# A nanobody against a DDE domain-containing protein

The target is a DDE domain-containing protein from Candidatus Calditenuaceae archaeon HR02.

Target sequence: MFMGFLDGLRTPVPVVLYALFLIDDTEVRLGGSSAWFFIAYEPLERKILGMWLSWTRNQLVVERFLRELVRRFGRHPVYADGGSHYLAACKSLGLEHRV

Starting nanobody, numbered sequentially: EVQLVESGGGLVQAGDSLRLSCTASGRTSGIILMAWFRQAPGKEREFVSVIVFIKFIIDYADSVRGRFSISADSAKNTVYLQMNSLKPEDTAVYYCAVQLAQLGGFITLGDAFQHWGQGTQVTVSS

Backbone model:
């Protein structure tokens, strides 16, 4: 009939909604110079996960961005363009890269 | 120095619409996004909507998606929040906030924003 101590041991079930990182980048003009704006989405939840602004668009910058994403949201496949900086950064971090 | 002025709040009935405005003035160069937050009595401030100017990217909190829409008039340095189908749980002080360009930093919607408006009260009666 009554299982009260089991009810008291009930643990919340975490809801993990993140399935992948969709990353986009674009060149922007800042004070006459070019910079690069990076943005990551979780497209199934339609959520902005993070943004990064950098003077350069290279493997190091992408690695820094990806590390912050992983630290906050866990490890997930990365959907981005086929640029060598994304390929190299994903390989370096052991993340699945999808084009 | 960036200054933000909100307007458009008021008392309305459930199901009504309101349009909030947020106008930025002063040193507005470098603003990369403007966001709306709200705070109901006894609750923590929560994200409502954002517009990211660099790529014109828009996002919403799940609780308002499909009912609220954010837009901008860049010529006026003004962002709007159109709030439709208002519910009593939408009652709150609504704040606008901005993030300025910051090289080399990870920016999220949950991070501290540098500049905030004074807030405008929205009250939705049943």
């Amino acid at each position: 009939m009554f299982m009260g101590f089991l009810d008291g041991l009930r643990t919340p079930v975490p809801v993990v909604l993140y399935a992948l990182f969709l990353i986009d980048d674009t060149e922007v003009r800042l004070g006459g110079s070019s910079a690069w704006f990076f943005i990551a989405y979780e497209p199934l939840e339609r959520k902005i996960l993070g943004m990064w602004l950098s003077w350069t668009r290279n493997q190091l910058v992408v690695e820094r961005f990806l590390r912050e994403l992983v630290r906050r949201f866990g490890r997930h496949p990365v959907y981005a363009d086929g640029g060598s900086h994304y390929l190299a950064a994903c390989k370096s971090l052991g993340l699945e890269h999808r084009v | 120095e960036v200054q933000l002025v909100e307007s458009g709040g008021g008392l309305v009935q459930a199901g009504d619409s309101l349009r909030l405005s947020c106008t930025a003035s002063g040193r507005t160069s470098g603003i990369i996004l403007m966001a709306w937050f709200r705070q109901a009595p006894g609750k923590e401030r929560e994200f409502v909507s954002v517009i990211v100017f660099i790529k014109f990217i828009i996002d919403y909190a799940d609780s308002v998606r499909g009912r609220f829409s954010i837009s901008a008039d860049s010529a006026k340095n003004t962002v709007y929040l159109q709030m439709n189908s208002l519910k009593p749980e939408d009652t709150a002080v609504y704040y606008c906030a901005v993030q300025l360009a910051q090289l080399g930093g990870f920016i999220t919607l949950g991070d501290a924003f540098q500049h905030w408006g004074q807030g405008t009260q929205v009250t939705v009666s049943s």

All structures and effects on binding described here are computed predictions, not measurements.

## CDR2 and the middle of CDR3

Round 1 makes Lys55Tyr in CDR2 and Phe106Tyr in CDR3. Lys55 forms a salt bridge with target Asp24 and rests on Thr26, while Phe106 nestles among target Gly50, Trp52, Phe65, Glu68, Leu69 and Arg72. The variant is predicted to bind less strongly than the starting design, which remains the current lead. No reliable binding geometry emerges. Losing the charge pair or adding a hydroxyl to a largely nonpolar site could be responsible.

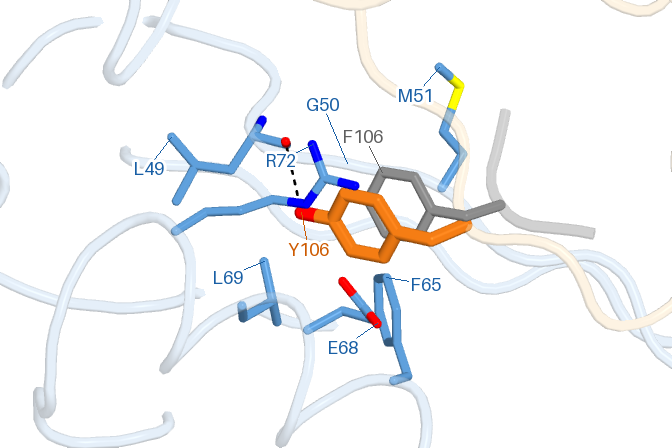
Phe106Tyr near target Phe65, Leu69 and Arg72, with the old side chain gray, the new one orange and target residues blue. Each close-up shows one of several predicted models, with close polar atoms joined by dashes; the discussion ignores those that don't recur across predictions.

Round 2 makes Leu103Glu and Gly104Tyr. Leu103 lies against target Leu53, Ser54 and Trp55, and Gly104 shares a backbone hydrogen bond with target Leu53. The pair hurts predicted binding and is dropped. The variant cannot be placed with confidence. Glutamate may suit this greasy patch poorly, and position 104 may lack room for a side chain.

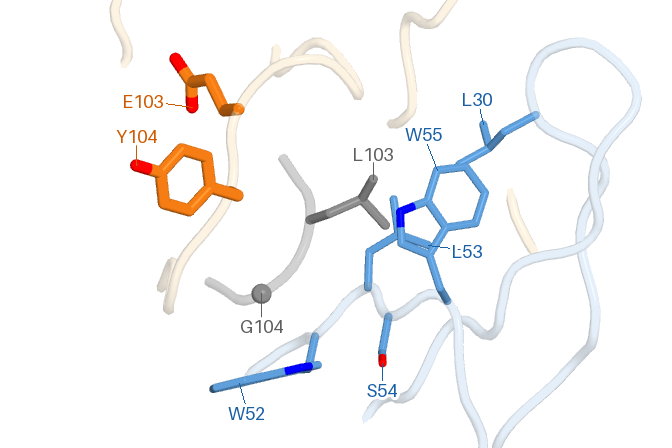
Leu103Glu and Gly104Tyr, laid onto the earlier design's pose, near target Trp52, Leu53 and Trp55.

Round 3 combines Ile57Val with Leu103Ile. In CDR2, Ile57 contacts target Ile39, Tyr41 and Ile48, while Leu103 covers target Leu53 through Trp55. Predicted affinity rises, and the variant becomes the current lead. Both residues keep their partners, and binder Lys55 now also reaches target Phe37. A subtle improvement in hydrophobic fit seems likely, though neither edit can be credited alone.

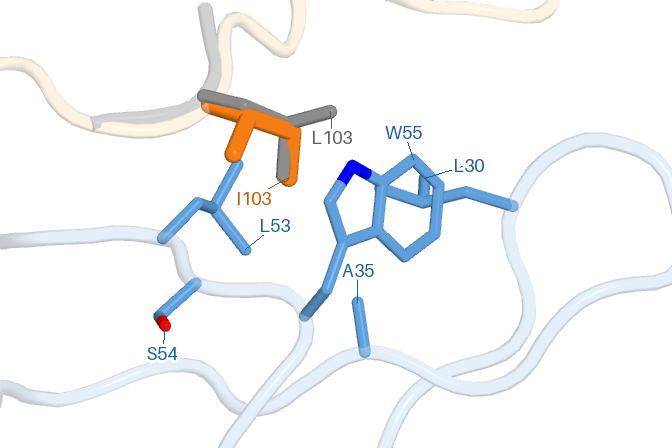
Leu103Ile beside target Leu53, Ser54 and Trp55.

## Contacts along the target strands

Round 4 introduces Ile32Val in CDR1, with Gly104Trp and Thr108Trp. Ile32 and the Gly104 backbone both meet target Leu53, and Thr108 grazes target Leu49, Gly50 and Arg72. The modelled hold is far looser, so the lead stands. The binding geometry becomes uncertain, possibly because the bulky indoles crowd CDR3 away from the target strand.

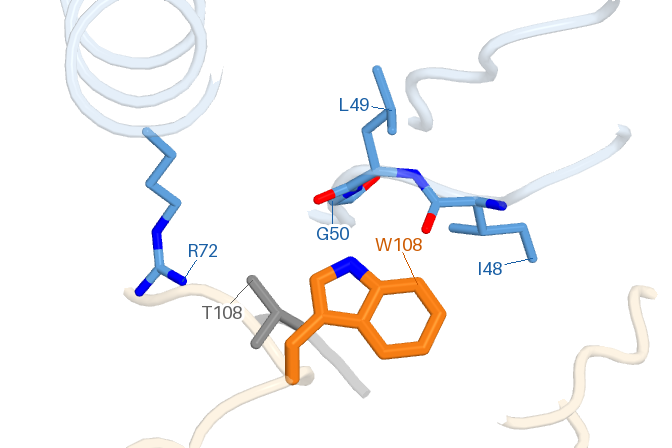
Thr108Trp near target Ile48, Leu49, Gly50 and Arg72.

Round 5 makes Ile54Leu, Gly104Ser and Phe106Pro. Ile54, in CDR2, sits on target Val28 and Phe37, Gly104 bonds to the target backbone, and Phe106 lies between that strand and a helix. The variant is predicted to bind far less strongly and is discarded. It finds no dependable placement. Proline removes the aromatic ring and constrains the loop, and even serine may disturb a backbone shape that glycine allows.

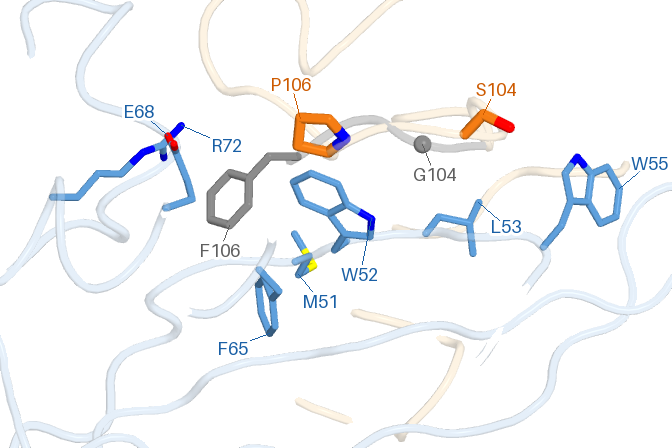
Phe106Pro and Gly104Ser near target Trp52, Leu53 and Phe65.

Round 6 pairs Ile54Lys with Leu109Asn. Ile54 covers target Val28 and Phe37, whereas Leu109 in CDR3 only brushes target Ile48 and Met51. These edits greatly hurt predicted binding and are not kept. Lys54 has no stable partner, Asn109 just skims target Ile48, and binder Lys55 loses target Phe37. Polar groups are probably a poor match for these nonpolar surfaces.

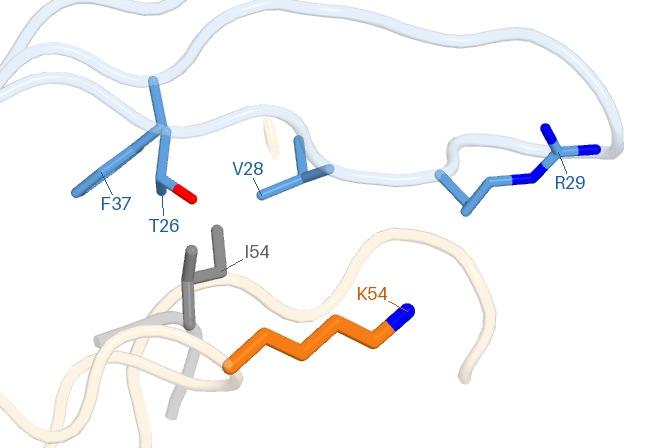
Ile54Lys near target Thr26, Val28 and Phe37.

Round 7 makes Ile32Leu and Gly105Val. Ile32 leans on target Leu53, and Gly105 has only glancing contact with target Met51, Trp52 and Leu53. Computed affinity rises, and both edits enter the lead. Leu32 now meets target Phe37, while Val105 remains peripheral. The repositioned CDR1 side chain or a stiffer CDR3 might explain the gain.

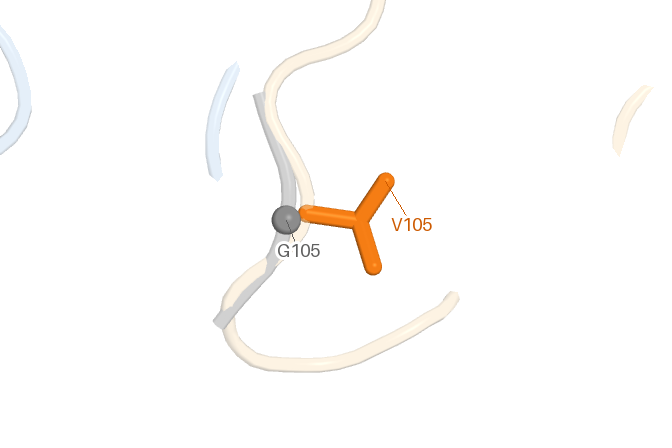
Gly105Val, with no target residue close enough to be drawn.

Round 8 brings Val52Ser in CDR2 and Ile107Trp in CDR3. Both original side chains touch target Met51, and Ile107 also forms a backbone hydrogen bond with it. The predicted hold is looser, and the lead is unchanged. Trp107 preserves both interactions, but Ser52 leaves the methionine and only grazes target Phe37. Reduced nonpolar cover of Met51 is a plausible cause, although the larger tryptophan could also contribute.

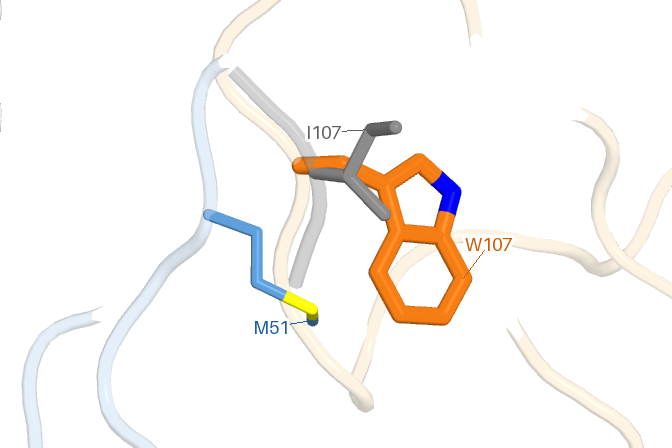
Ile107Trp beside target Met51.

## CDR3 and its flanks

Round 9 makes Phe106Leu, Leu109Ala and Gly110Ser. Phe106 spans from target Gly50 and Trp52 to Arg72, Leu109 rests on target Ile48, and Gly110 has no regular partner. The variant is expected to bind less strongly than the current lead and is set aside. Leu106 no longer reaches target Arg72, which Ser110 merely brushes, and Ala109 loses Ile48. The shortened side chains probably bury less surface.

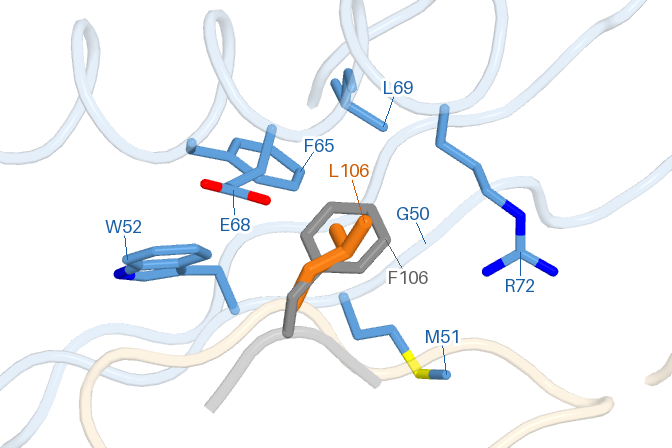
Phe106Leu among target Trp52, Phe65, Leu69 and Arg72.

Round 10 makes Ala101Ile, Leu109Pro and Gly110Thr. Ala101 only skims target Leu30 and Leu53, Leu109 contacts target Ile48, and Gly110 is unengaged. Together the edits help predicted binding, and all are carried forward. Ile101 settles against both leucines, Pro109 keeps Ile48, and Thr110 stays free. Binder Leu32 loses target Phe37, and binder Ile103 loses target Ser54. Added hydrophobic burial at 101, perhaps with a more rigid loop, appears to outweigh those losses.

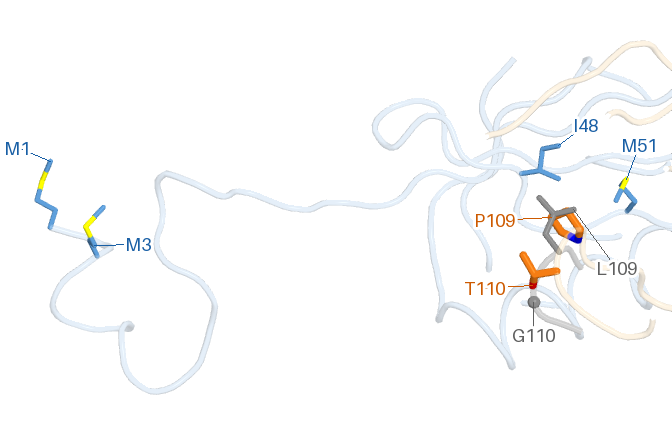
Leu109Pro and Gly110Thr near target Met1, Met3, Ile48 and Met51.

Round 11 combines the reversion Val57Ile with Ile103Arg and Val105Ile. Val57 touches target Ile39, Tyr41 and Ile48, Ile103 touches target Leu53 and Trp55, and Val105 grazes target Met51 and Trp52. Predicted affinity falls sharply, so the lead stays. Ile57 lacks the Tyr41 contact, binder Lys55 loses target Phe37, and Ile105 is peripheral. Arg103 keeps its neighbors, but its charge may be costly on a hydrophobic patch.

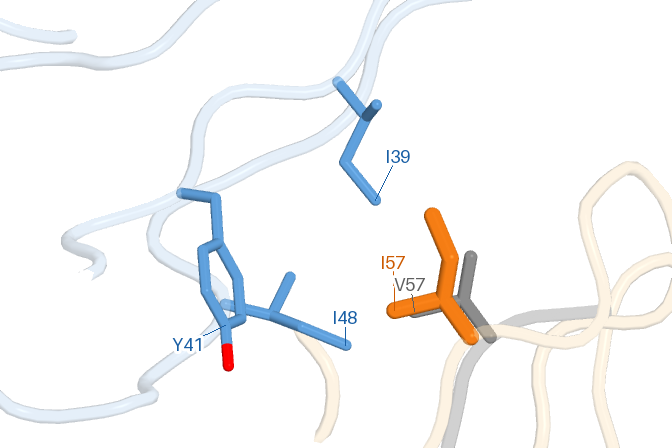
Val57Ile beside target Ile39, Tyr41 and Ile48.

Round 12 makes Ile103Phe and Val105Gly, replacing a side chain lying on target Leu53 and Trp55 and one skirting target Met51 and Trp52. The modelled hold is about as it was, and the lead is retained. Phe103 additionally reaches target Leu30, Ala35 and Ser54, while Gly105 stays marginal. The wider contact may offset the loss of valine, or both edits may matter little.

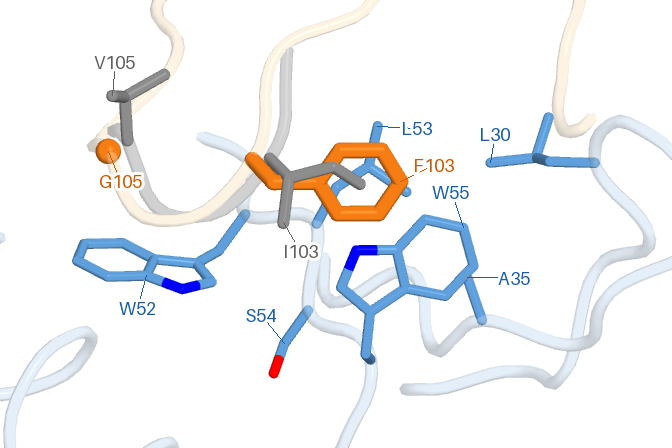
Ile103Phe and Val105Gly near target Leu30, Ala35, Leu53 and Trp55.

## The rim and the strand–helix junction

Round 13 makes Ile58Thr in CDR2 and Gln102Arg in CDR3. Ile58 has no lasting target contact, and Gln102 brushes target Leu53. The variant is predicted to bind more strongly and becomes the current lead. Thr58 grazes target Ile48, Arg102 remains at the edge, and binder Val52 gains target Phe37. These small shifts do not clearly explain the improvement.

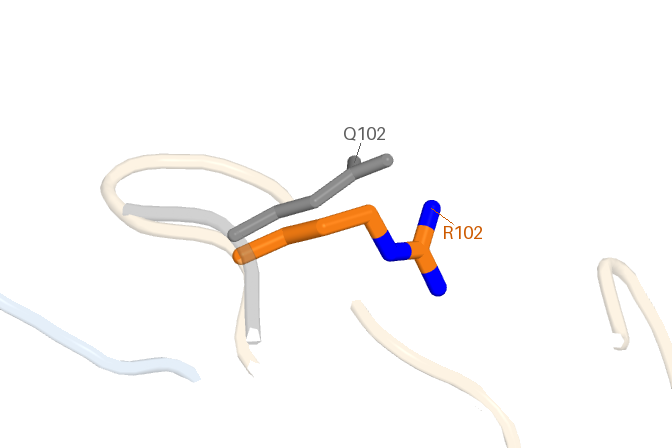
Gln102Arg, with no target residue near enough to be shown.

Round 14 pairs Ile103Met with Phe106Ile. Ile103 rests on target Leu53 and Trp55, and Phe106 bridges target Trp52 and the helix bearing Phe65 and Arg72. The edits greatly hurt predicted binding and are dropped. Met103 adds target Leu30 and Ser54, but Ile106 loses Arg72. As with leucine in round 9, an aliphatic side chain seems a poor substitute for the ring.

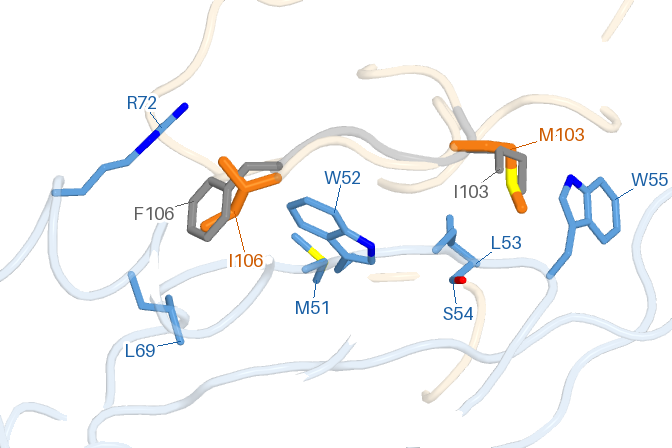
Phe106Ile and Ile103Met near target Trp52, Leu53, Trp55 and Arg72.

Round 15 makes Val105Ile and Phe106Val. Val105 skims target Met51 through Leu53, next to Phe106 in its strand–helix pocket. Computed affinity is much lower, and the lead stands. Ile105 adds no contact, Val106 loses target Gly50, Leu69 and Arg72, and binder Pro109 lets go of target Met51. An underfilled pocket is the likeliest explanation.

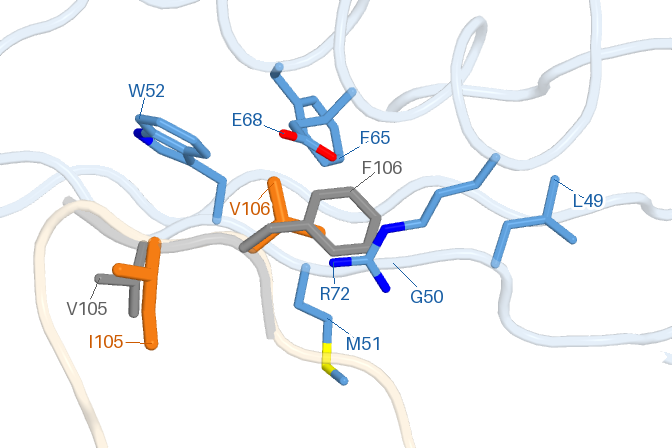
Phe106Val and Val105Ile near target Gly50, Trp52, Phe65 and Arg72.

Round 16 makes Ile54Leu, Ile103Tyr and Val105Ile. Ile54 contacts target Val28 and Phe37, Ile103 contacts target Leu53 and Trp55, and Val105 borders the same strand. The predicted hold is looser, so none is kept. Leu54 gains target Leu53, Tyr103 gains target Leu30, and Ile105 stays marginal. However, binder Lys55 loses target Thr26 and binder Val57 loses target Ile39, suggesting that CDR2 sits less well.

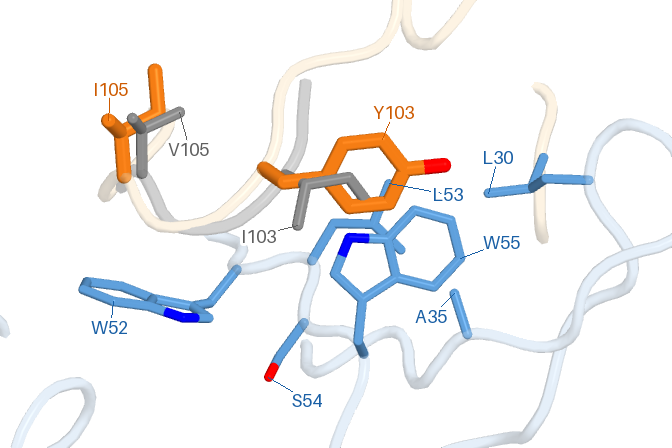
Ile103Tyr and Val105Ile near target Leu30, Leu53 and Trp55.

Round 17 combines Asp59Thr with Phe106Asp. Asp59, in CDR2, touches target Lys47 and Ile48 and hydrogen-bonds to the Ile48 backbone, while Phe106 occupies its pocket. The variant is predicted to bind far less strongly and is discarded. The nanobody shifts, and Thr59 bonds to the backbone of target Arg46 instead. Binder Tyr60 loses its backbone hydrogen bond to target Lys47, and binder Pro109 loses target Met51. Asp106 forms a salt bridge with target Arg64 but lies near the like-charged Glu68. That bridge probably cannot repay the lost nonpolar burial.

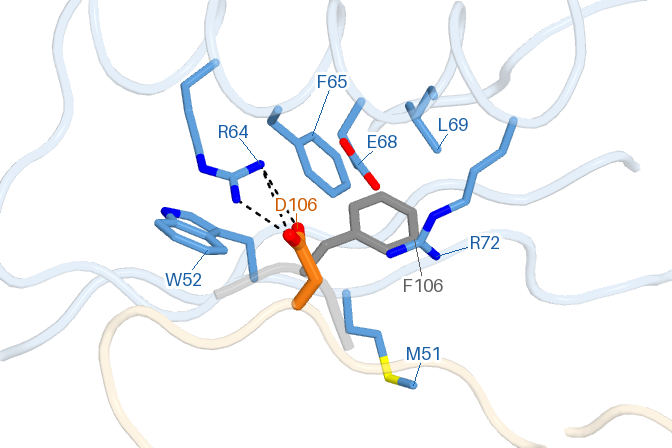
Phe106Asp near target Trp52, Arg64 and Glu68.

Round 18 makes Thr108Ser and Ala112Gly in CDR3. Thr108 lightly touches target Met51 and Arg72, and Ala112 has no consistent partner. The pair leaves predicted binding essentially unchanged and is not adopted. Ser108 grazes only Met51 and Gly112 remains free, so both positions appear to contribute little directly.

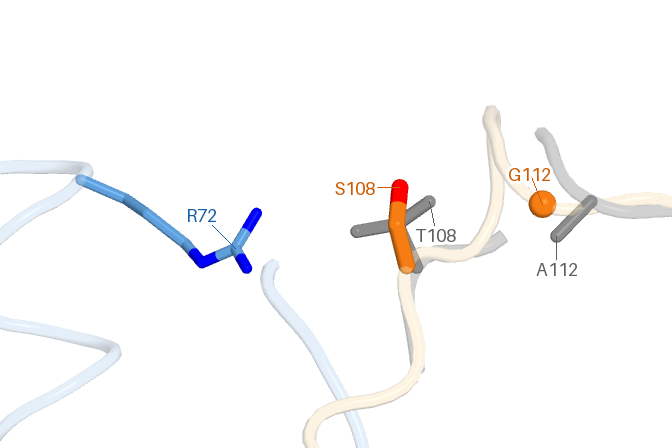
Thr108Ser and Ala112Gly, with target Arg72.

## The resulting interface

The best design is the round 13 lead, which has a confidently modelled interface and is predicted to bind far more strongly than the start. It carries Ile32Leu, Ile57Val, Ile58Thr, Ala101Ile, Gln102Arg, Leu103Ile, Gly105Val, Leu109Pro and Gly110Thr.

Final sequence: EVQLVESGGGLVQAGDSLRLSCTASGRTSGILLMAWFRQAPGKEREFVSVIVFIKFVTDYADSVRGRFSISADSAKNTVYLQMNSLKPEDTAVYYCAVQLIRIGVFITPTDAFQHWGQGTQVTVSS

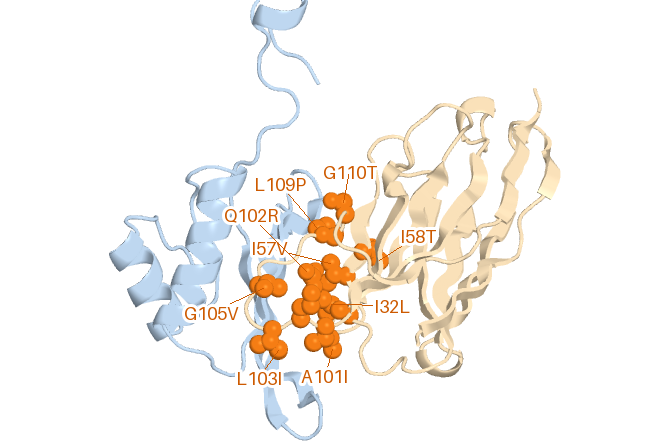
The whole final complex, with the target pale blue, the binder pale orange and side chains that differ from the start as orange spheres.

The predictions favor hydrophobic cover of the target's strands, although edits always came in groups and individual preferences are inferred. Binder Phe106 should stay between target Trp52 and the helix, since every variant replacing it fares worse. The same holds for Gly104, which joins Ile107 in backbone bonding to target Leu53 and Met51.

Nonpolar side chains suit binder positions 101 and 103, over target Leu30, Leu53 and Trp55. Binder Leu32, Val52 and Ile54 cover target Phe37, Leu33 meets target Met51, and Val57 and Pro109 meet target Ile48. At the edges, the favored design keeps salt bridges from binder Lys55 to target Asp24 and from framework Asp62 to target Lys47, plus the hydrogen bonds of binder Asp59 and Tyr60.

The predictions argue against charge at binder positions 54, 103 and 106, serine at 52, isoleucine at 105 and any side chain tried at 104. Extra contacts are no guarantee of improvement, especially when established ones are lost elsewhere.